# Side-chain changes at the interface between a nanobody and a cell division protein

A methionine on a strand of the target, a cell division protein, lay where all three binding loops of a 114-residue nanobody converged. Around it were exposed backbone groups, several loops and the face of a helix. All structures were computed, and each effect came from comparing predicted interfaces rather than from measurement.

Target sequence: MNTFDKVKQIAEANKEGFTISLLDFQTPKNGYCVAMKMTQDSFGDEGLKRVIEIAKQSTYVVGGWYDNQSKRFYYDCVMIVEELQAALSLGRANEQLAIFDIGNANVIEL

Starting nanobody: QVQLQESGGGLVQAGGSLRLSCAASGSLSSLNVMGWYRQAPGKQREFVAISYGDIIESAGSVKGRFTISRDNAKNTVYLQMNSLEPEDTAVYYCNVEKGLSHYWGQGTQVTVSA

Backbone model:
């Protein structure tokens, strides 16, 4: 099963949201998820292909969620940032509305 | 595995400048997330600057004084440190993110005297 198929299978099982490493398909346990601006508005199969290509050149981390309003599955290339102030700064620099605190399972609005 | 080696630290008077370098082993692209962090004695390690692609972001305490840059042909990231203050005294660490892991160098000491 190739990377695209594995990520799509995980996404379909986790519509509320997922974050995984492309190196081992593990989920982060700690840190803050910050999405890269350059993968903003990437959705569907073509969006996932683009996000995987970018992640393979950067963090090797992909996230996504299903938006019930638009009925689209969105995907992101994600940074896992260990320090809160760095995560806040990067979230703002990437024009994100929020970042995710993995350890506390909490959304931090920017 | 990525191995990182910092250099360029030292002793400098307040108001002076230093340029730190971080050489990375292996193949890195311009999209790899690389950064600088620092840790002063008795304090937690703190963010200094981060770069990936065309994005550059610095901590508020060093904005306007420190500039991160990179030379992808040399697999090297730099931190230009100007207008140094005694409060900048710390061990400076280079960092890169790959998968769920962060890779750190051994650090380079920067000491700023009054």

Numbering is sequential along each chain and follows no antibody convention. In the starting model, the binder's Val33, Tyr52 and Glu97 met at that methionine, target Met79. CDR1 ran along target Gln57 and Ser58, CDR2 faced the helix bearing target Ser89 to Asn94, and CDR3 lay by target Thr59 and Ile80. Each step was made on the best design so far, the incumbent, and compared with it.

## Step 1: S29K + L100G

What S29K + L100G did was boost predicted binding greatly. Binder Ser29 had hydrogen-bonded to the backbone of target Gln57, whereas the longer lysine both bonded to that residue and rested against it. In CDR3, Leu100 had lain against target Ser21, Gln26, Thr27 and Pro28. Glycine made only glancing contact, but neighbouring Gly99 gained a backbone hydrogen bond to target Ser21.

Removing the leucine may have let the loop settle, although the share of each change was unresolved. Both were carried forward.

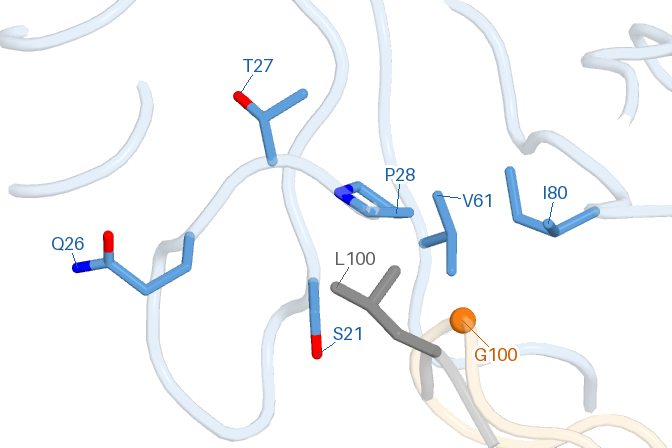
L100G is shown with the old side chain in gray, the new residue in orange, and target Ser21, Gln26, Thr27, Pro28, Val61 and Ile80 in blue. These views use one predicted model apiece and draw its polar contacts as dashes; the text goes by what most predictions agree on, which may be fewer bonds.

## Step 2: G100A

With G100A in the binder, the complex was predicted to form more readily. Where glycine had only grazed the surface, alanine nestled against target Pro28 and Ile80. Elsewhere, binder Leu31 gained a backbone hydrogen bond to target Ser58, and binder Val33 reached target Thr59. A methyl group probably filled a small nonpolar space while limiting the loop's flexibility. This design became the incumbent.

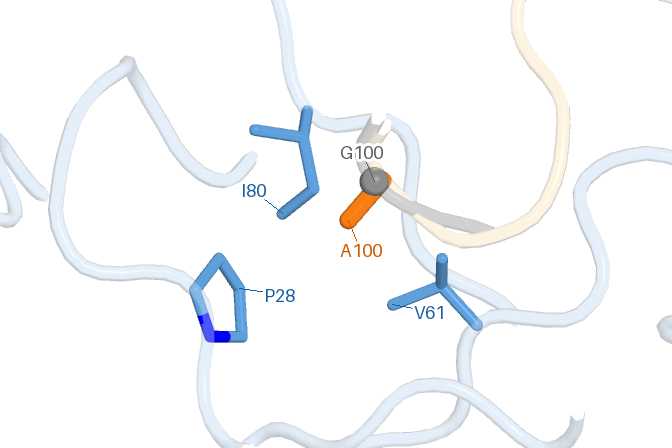
G100A is shown beside target Pro28, Val61 and Ile80.

## Step 3: E97Q

The next change was E97Q. Relative to the incumbent, predicted affinity was sharply lowered. Like glutamate, glutamine at this CDR3 position touched target Thr59, Met79 and Ile80 and hydrogen-bonded to the Ile80 backbone, so the local contacts did not explain the loss. The charge may have mattered, or the cost may have arisen in CDR1, where Leu31 and Val33 lost their newly acquired contacts. Glu97 was retained.

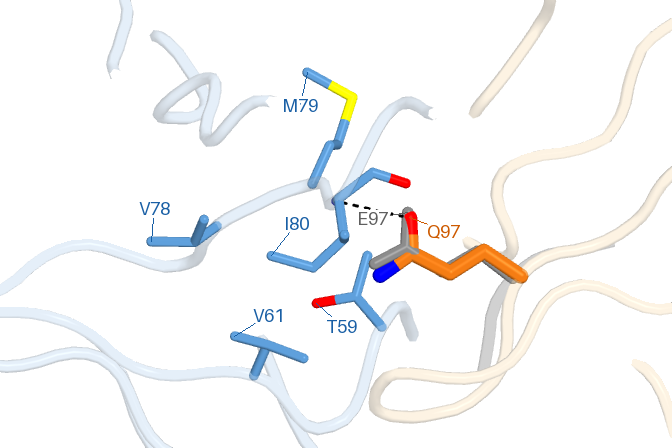
E97Q is shown among target Thr59, Val61, Val78, Met79 and Ile80.

## Step 4: E57D

E57D was evaluated for its effect on binding, and the prediction was strongly unfavorable. The binder's Glu57, in CDR2, had hydrogen-bonded to target Ser89 while lying along Leu90 and Ala93 of the same helix. Aspartate kept the charge and the bond but, being one methylene shorter, reached only Ser89. Length therefore appeared to matter, and the change was dropped.

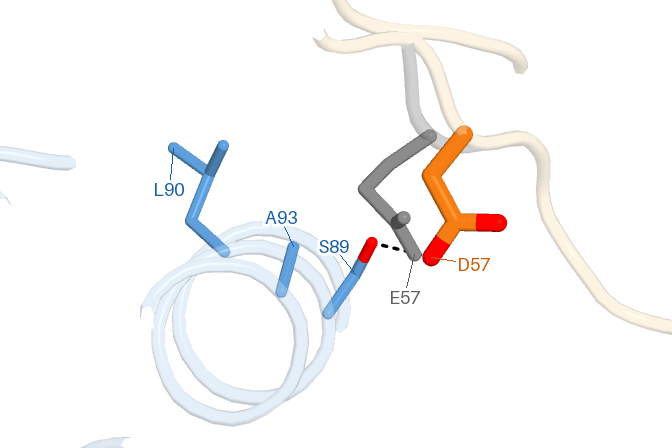
E57D is shown with target Ser89, Leu90 and Ala93.

## Step 5: L31M + Y52A

The effect of L31M + Y52A was to reduce predicted binding. In CDR1, methionine preserved leucine's contacts with target Met38 and Ser58, but lost target Gln57 and the backbone bond to Ser58. In CDR2, Tyr52 had covered target Met36 and Met79 and hydrogen-bonded to Asn94, whereas alanine scarcely reached Met79. Aromatic rings pair well with methionine, but either change could have caused the decline. Neither was kept.

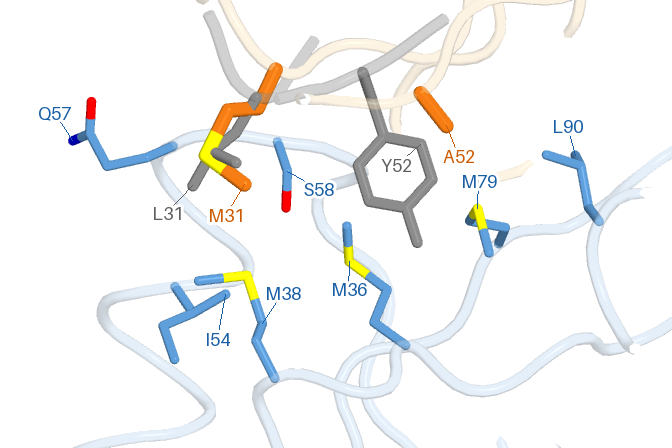
L31M + Y52A is shown with target residues including Met36, Met38, Gln57, Ser58 and Met79.

## Step 6: E57F

When the binder underwent E57F, its complex was expected to form far less readily. Phenylalanine touched target Ser89 but could not hydrogen-bond to it, and the contacts with target Leu90 and Ala93 disappeared. A rigid ring seemed unable to follow the helix as the flexible glutamate had. The incumbent stood.

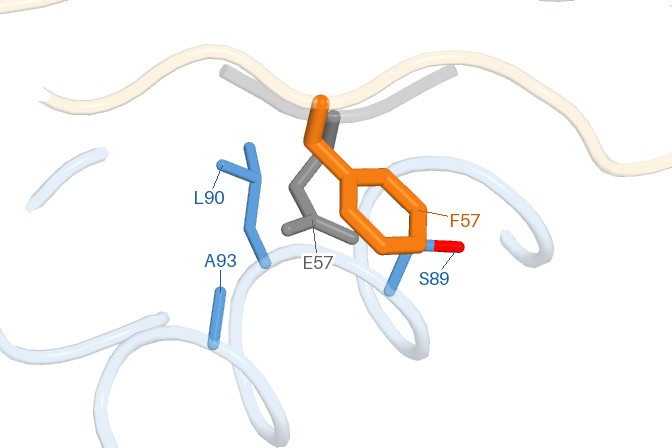
E57F is shown beside target Ser89, Leu90 and Ala93.

## Step 7: G99E

For G99E, modelled affinity fell below that of the incumbent. The backbone of binder Gly99 had hydrogen-bonded to target Ser21 and to the backbone of target Thr59. Glutamate exchanged both bonds for contact with target Tyr60. Glycine probably allowed a close approach or a loop conformation that this side chain hindered, and it was retained.

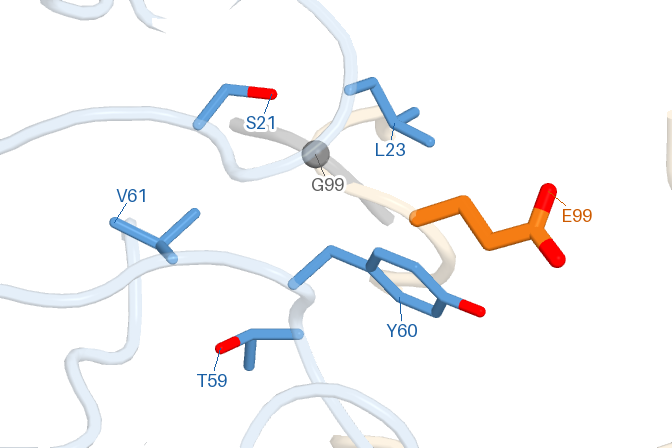
G99E is shown with target Ser21, Leu23, Thr59, Tyr60 and Val61.

## Step 8: N32S + E97Y

N32S + E97Y was assessed, and its computed effect on binding was very unfavorable. Binder Asn32 had hydrogen-bonded to the backbone of target Ser58, while the shorter serine merely brushed target Gln57. Binder Tyr97 still lay against target Thr59, Met79 and Ile80, but without the bond to the Ile80 backbone.

New contacts, including a salt bridge from binder Arg45 to target Glu83, did not compensate. The two effects could not be separated, and the pair was discarded.

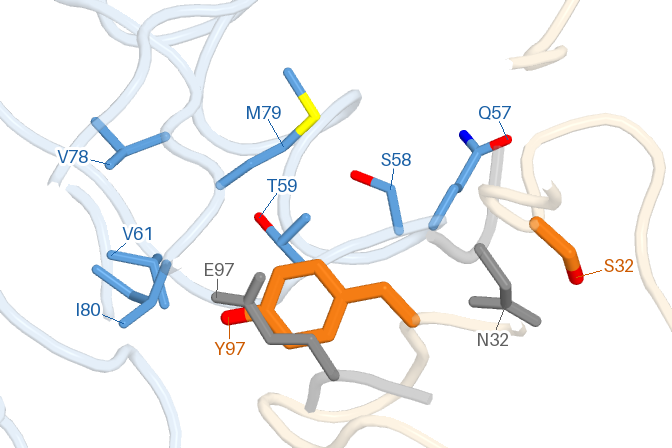
N32S + E97Y is shown with target residues including Gln57, Ser58, Thr59, Met79 and Ile80.

## Step 9: Y52L + I55Y

What Y52L + I55Y did was greatly weaken predicted binding. Binder Leu52 touched target Met36 and Ser58, giving up the tyrosine's contact with Met79 and its bond to Asn94. Binder Ile55 had hardly met the helix, whereas Tyr55 reached target Met38 and took over the Asn94 bond. Meanwhile, binder Glu57 lost its bond to target Ser89, suggesting that the pair had disturbed the seating of CDR2. Neither change was adopted.

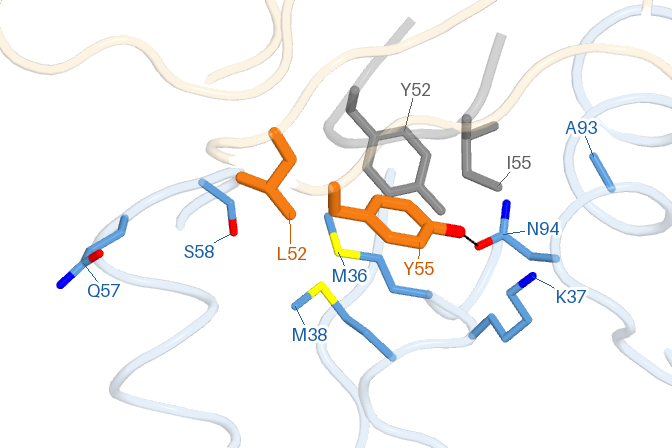
Y52L + I55Y is shown with target residues including Met36, Met38, Ser58, Ala93 and Asn94.

## Step 10: L31Y

With L31Y, the complex was predicted to form much less readily. Binder Leu31 had fitted against target Met38, Gln57 and Ser58, but tyrosine found no lasting contact with the target. The ring was probably too bulky for that space, and leucine stayed.

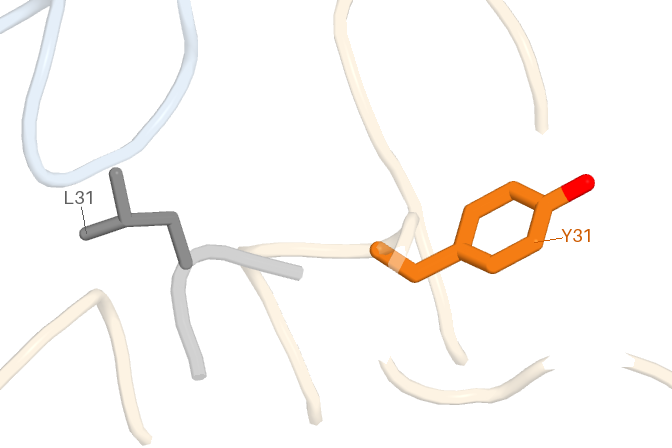
L31Y is shown with the old binder laid onto the new pose and no target residue near enough to be drawn.

## Step 11: E57G

E57G came next, and predicted affinity dropped far below the incumbent's. Glycine lost the side-chain bond to target Ser89 and the contacts with target Leu90 and Ala93. The backbone of the binder's own Ser58 bonded to target Ser89 instead, but apparently could not replace a side chain lying along the helix. The change was set aside.

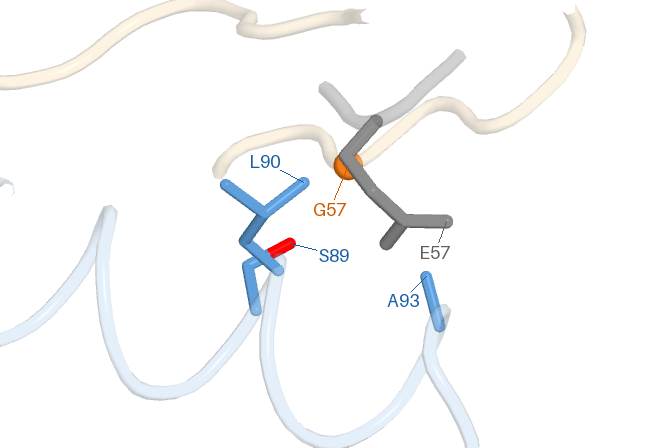
E57G is shown with target Ser89, Leu90 and Ala93.

## Step 12: L31I + A100S

L31I + A100S was evaluated, and the predicted effect was strongly unfavorable. In the incumbent, Leu31 had rested on target Met38, Gln57 and Ser58, and Ala100 on target Pro28 and Ile80. The variant could not be placed reliably on the target, so contacts offered no explanation. Branching near the backbone at position 31 and a hydroxyl in a nonpolar spot at position 100 were both possible liabilities. Neither change was kept.

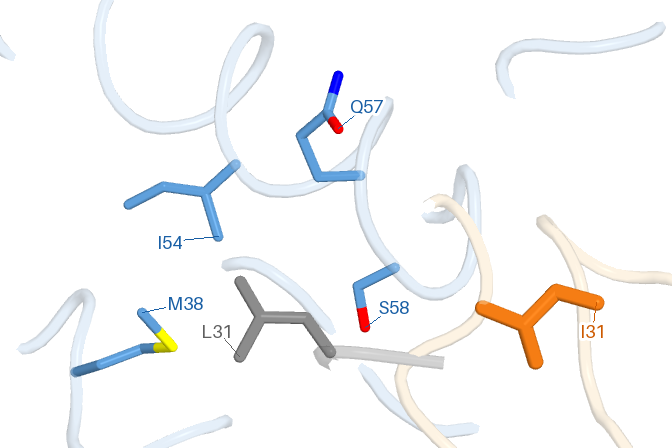
L31I is shown near target Met38, Ile54, Gln57 and Ser58, with the variant laid onto the earlier design's pose.

## Step 13: V33I

In essence, V33I cut predicted binding severely. Binder Val33 had bridged target Thr59 and Met79, while isoleucine kept only Met79. The nearby backbone bond from binder Leu31 to target Ser58 also vanished. One extra carbon may have been enough to displace CDR1 from a close fit, and valine was retained.

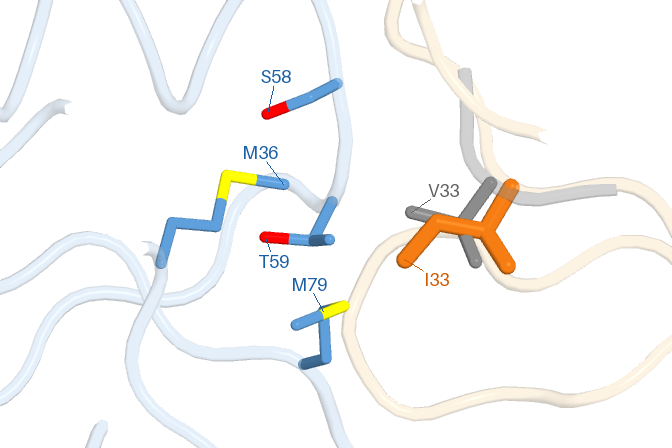
V33I is shown among target Met36, Ser58, Thr59 and Met79.

## Step 14: L31M

When the binder carried L31M alone, its complex was expected to form far less readily. Methionine kept target Met38 and Ser58 and extended to Ile54, but lost target Gln57 and the backbone bond to Ser58. Binder Lys29 also lost its hydrogen bond to target Gln57. Leucine's shape thus seemed to matter beyond its hydrophobicity, and the incumbent stood.

Because L31M was costly by itself, the decline in step 5 could not be assigned to Y52A.

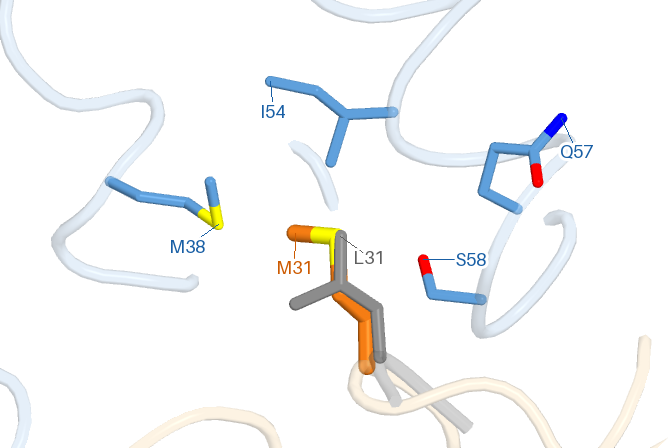
L31M is shown with target Met38, Ile54, Gln57 and Ser58.

## Step 15: E57Q

In the case of E57Q, computed affinity was lowered relative to the incumbent. Glutamine preserved the bond to target Ser89 and the contact with Ala93, though not that with Leu90. The penalty was smaller than for aspartate, phenylalanine or glycine, consistent with a preference for a long polar side chain, ideally a charged one. Glutamate stayed.

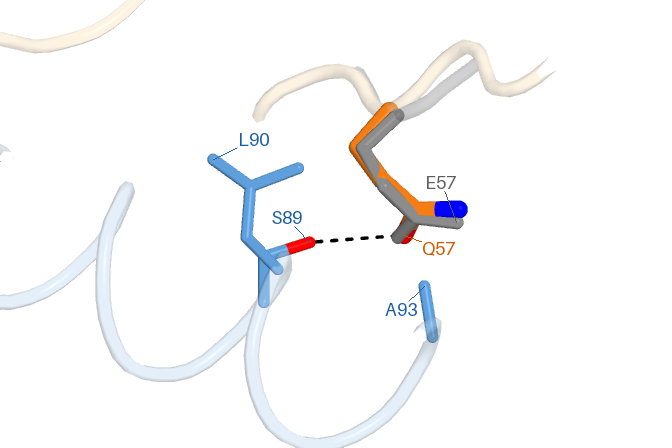
E57Q is shown beside target Ser89, Leu90 and Ala93.

## Step 16: N32G

N32G was examined, and the prediction for binding was very unfavorable. Without the asparagine amide, binder position 32 lost its bond to the backbone of target Ser58 and only skimmed that residue. Binder Lys29 also came away from target Gln57, and binder Leu31 from target Met38. Asn32 probably anchored this stretch of CDR1, and it was retained.

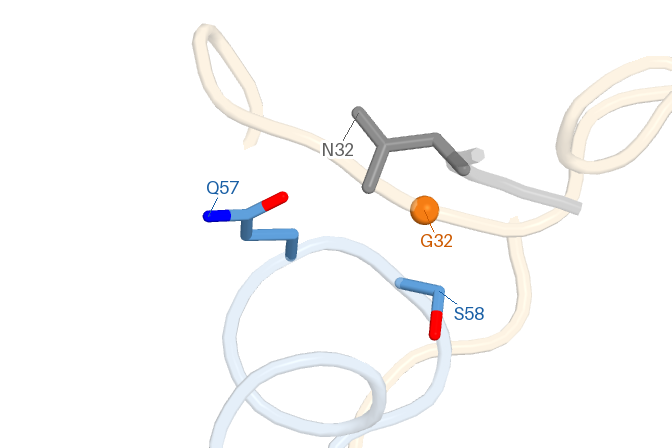
N32G is shown with target Gln57 and Ser58.

## Step 17: L31V + K98M

What L31V + K98M did was reduce predicted binding by a wide margin. Binder Leu31 had occupied the patch at target Met38, Gln57 and Ser58, and binder Lys98 had lain against target Leu23 and Tyr60. Valine shortened one side chain and methionine removed the other's charge, but no dependable arrangement of the complex emerged, leaving the cause open. The pair was dropped.

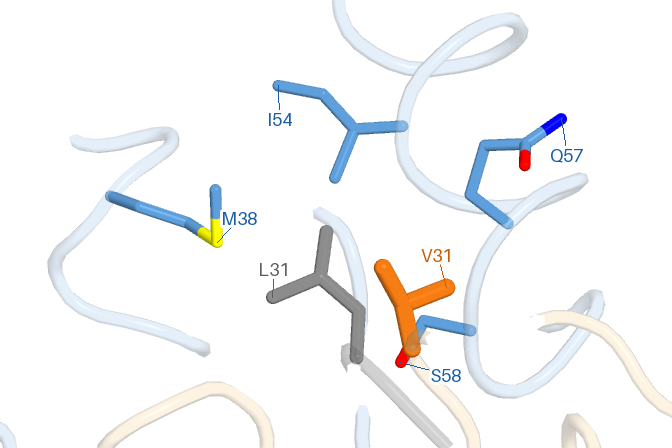
L31V is shown near target Met38, Ile54, Gln57 and Ser58, with the variant superimposed on the earlier design's pose.

## Step 18: H102F

With H102F, the complex was predicted to form much less readily. His102, in CDR3, had hydrogen-bonded to the backbone of target Ile80 and touched Glu82. Phenylalanine spread across target Ile80, Val81 and Glu82 but had no ring nitrogen to make the bond. Binder Leu31 and Glu57 lost their hydrogen bonds too. Broader nonpolar contact appeared a poor substitute for the polar link, and histidine stayed.

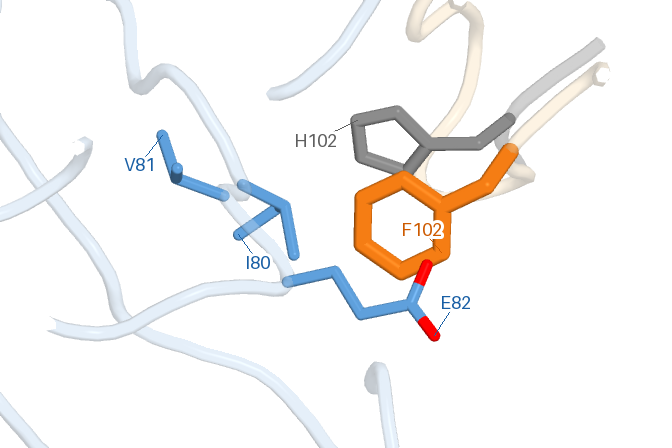
H102F is shown with target Ile80, Val81 and Glu82.

## The final design: S29K + L100A

The best design overall was the incumbent from step 2. Its interface was modelled with confidence, and its predicted binding was far better than that of the starting nanobody.

Final sequence: QVQLQESGGGLVQAGGSLRLSCAASGSLKSLNVMGWYRQAPGKQREFVAISYGDIIESAGSVKGRFTISRDNAKNTVYLQMNSLEPEDTAVYYCNVEKGASHYWGQGTQVTVSA

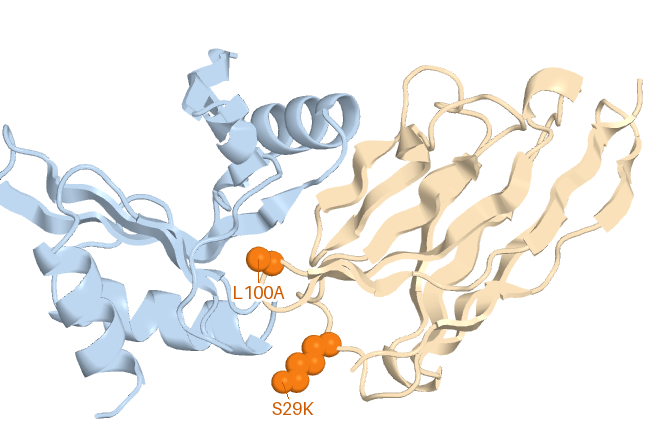
The whole final complex is shown with the target in pale blue, the binder in pale orange, and the side chains that differ from the start as orange spheres.

## What the predictions favored

The predictions favored a binder that hydrogen-bonded to the target's exposed backbone: Asn32 to target Ser58, Gly99 to target Thr59, and Glu97 and His102 to target Ile80. Along the target helix, glutamate at binder position 57 offered the best combination of reach and polarity among the residues tried.

Nonpolar positions called for particular sizes: leucine at binder position 31 against target Met38, valine at 33 against target Thr59 and Met79, and alanine at 100 against target Pro28 and Ile80. Binder Lys29 and Tyr52 belonged to the preferred interface, although neither was tested alone.

The changes to avoid were those that shortened, neutralized or made aromatic the binder's Glu57, replaced Glu97, trimmed Asn32, put a large side chain on Gly99 or removed the polarity of His102. Even conservative exchanges such as L31M and V33I carried large predicted costs.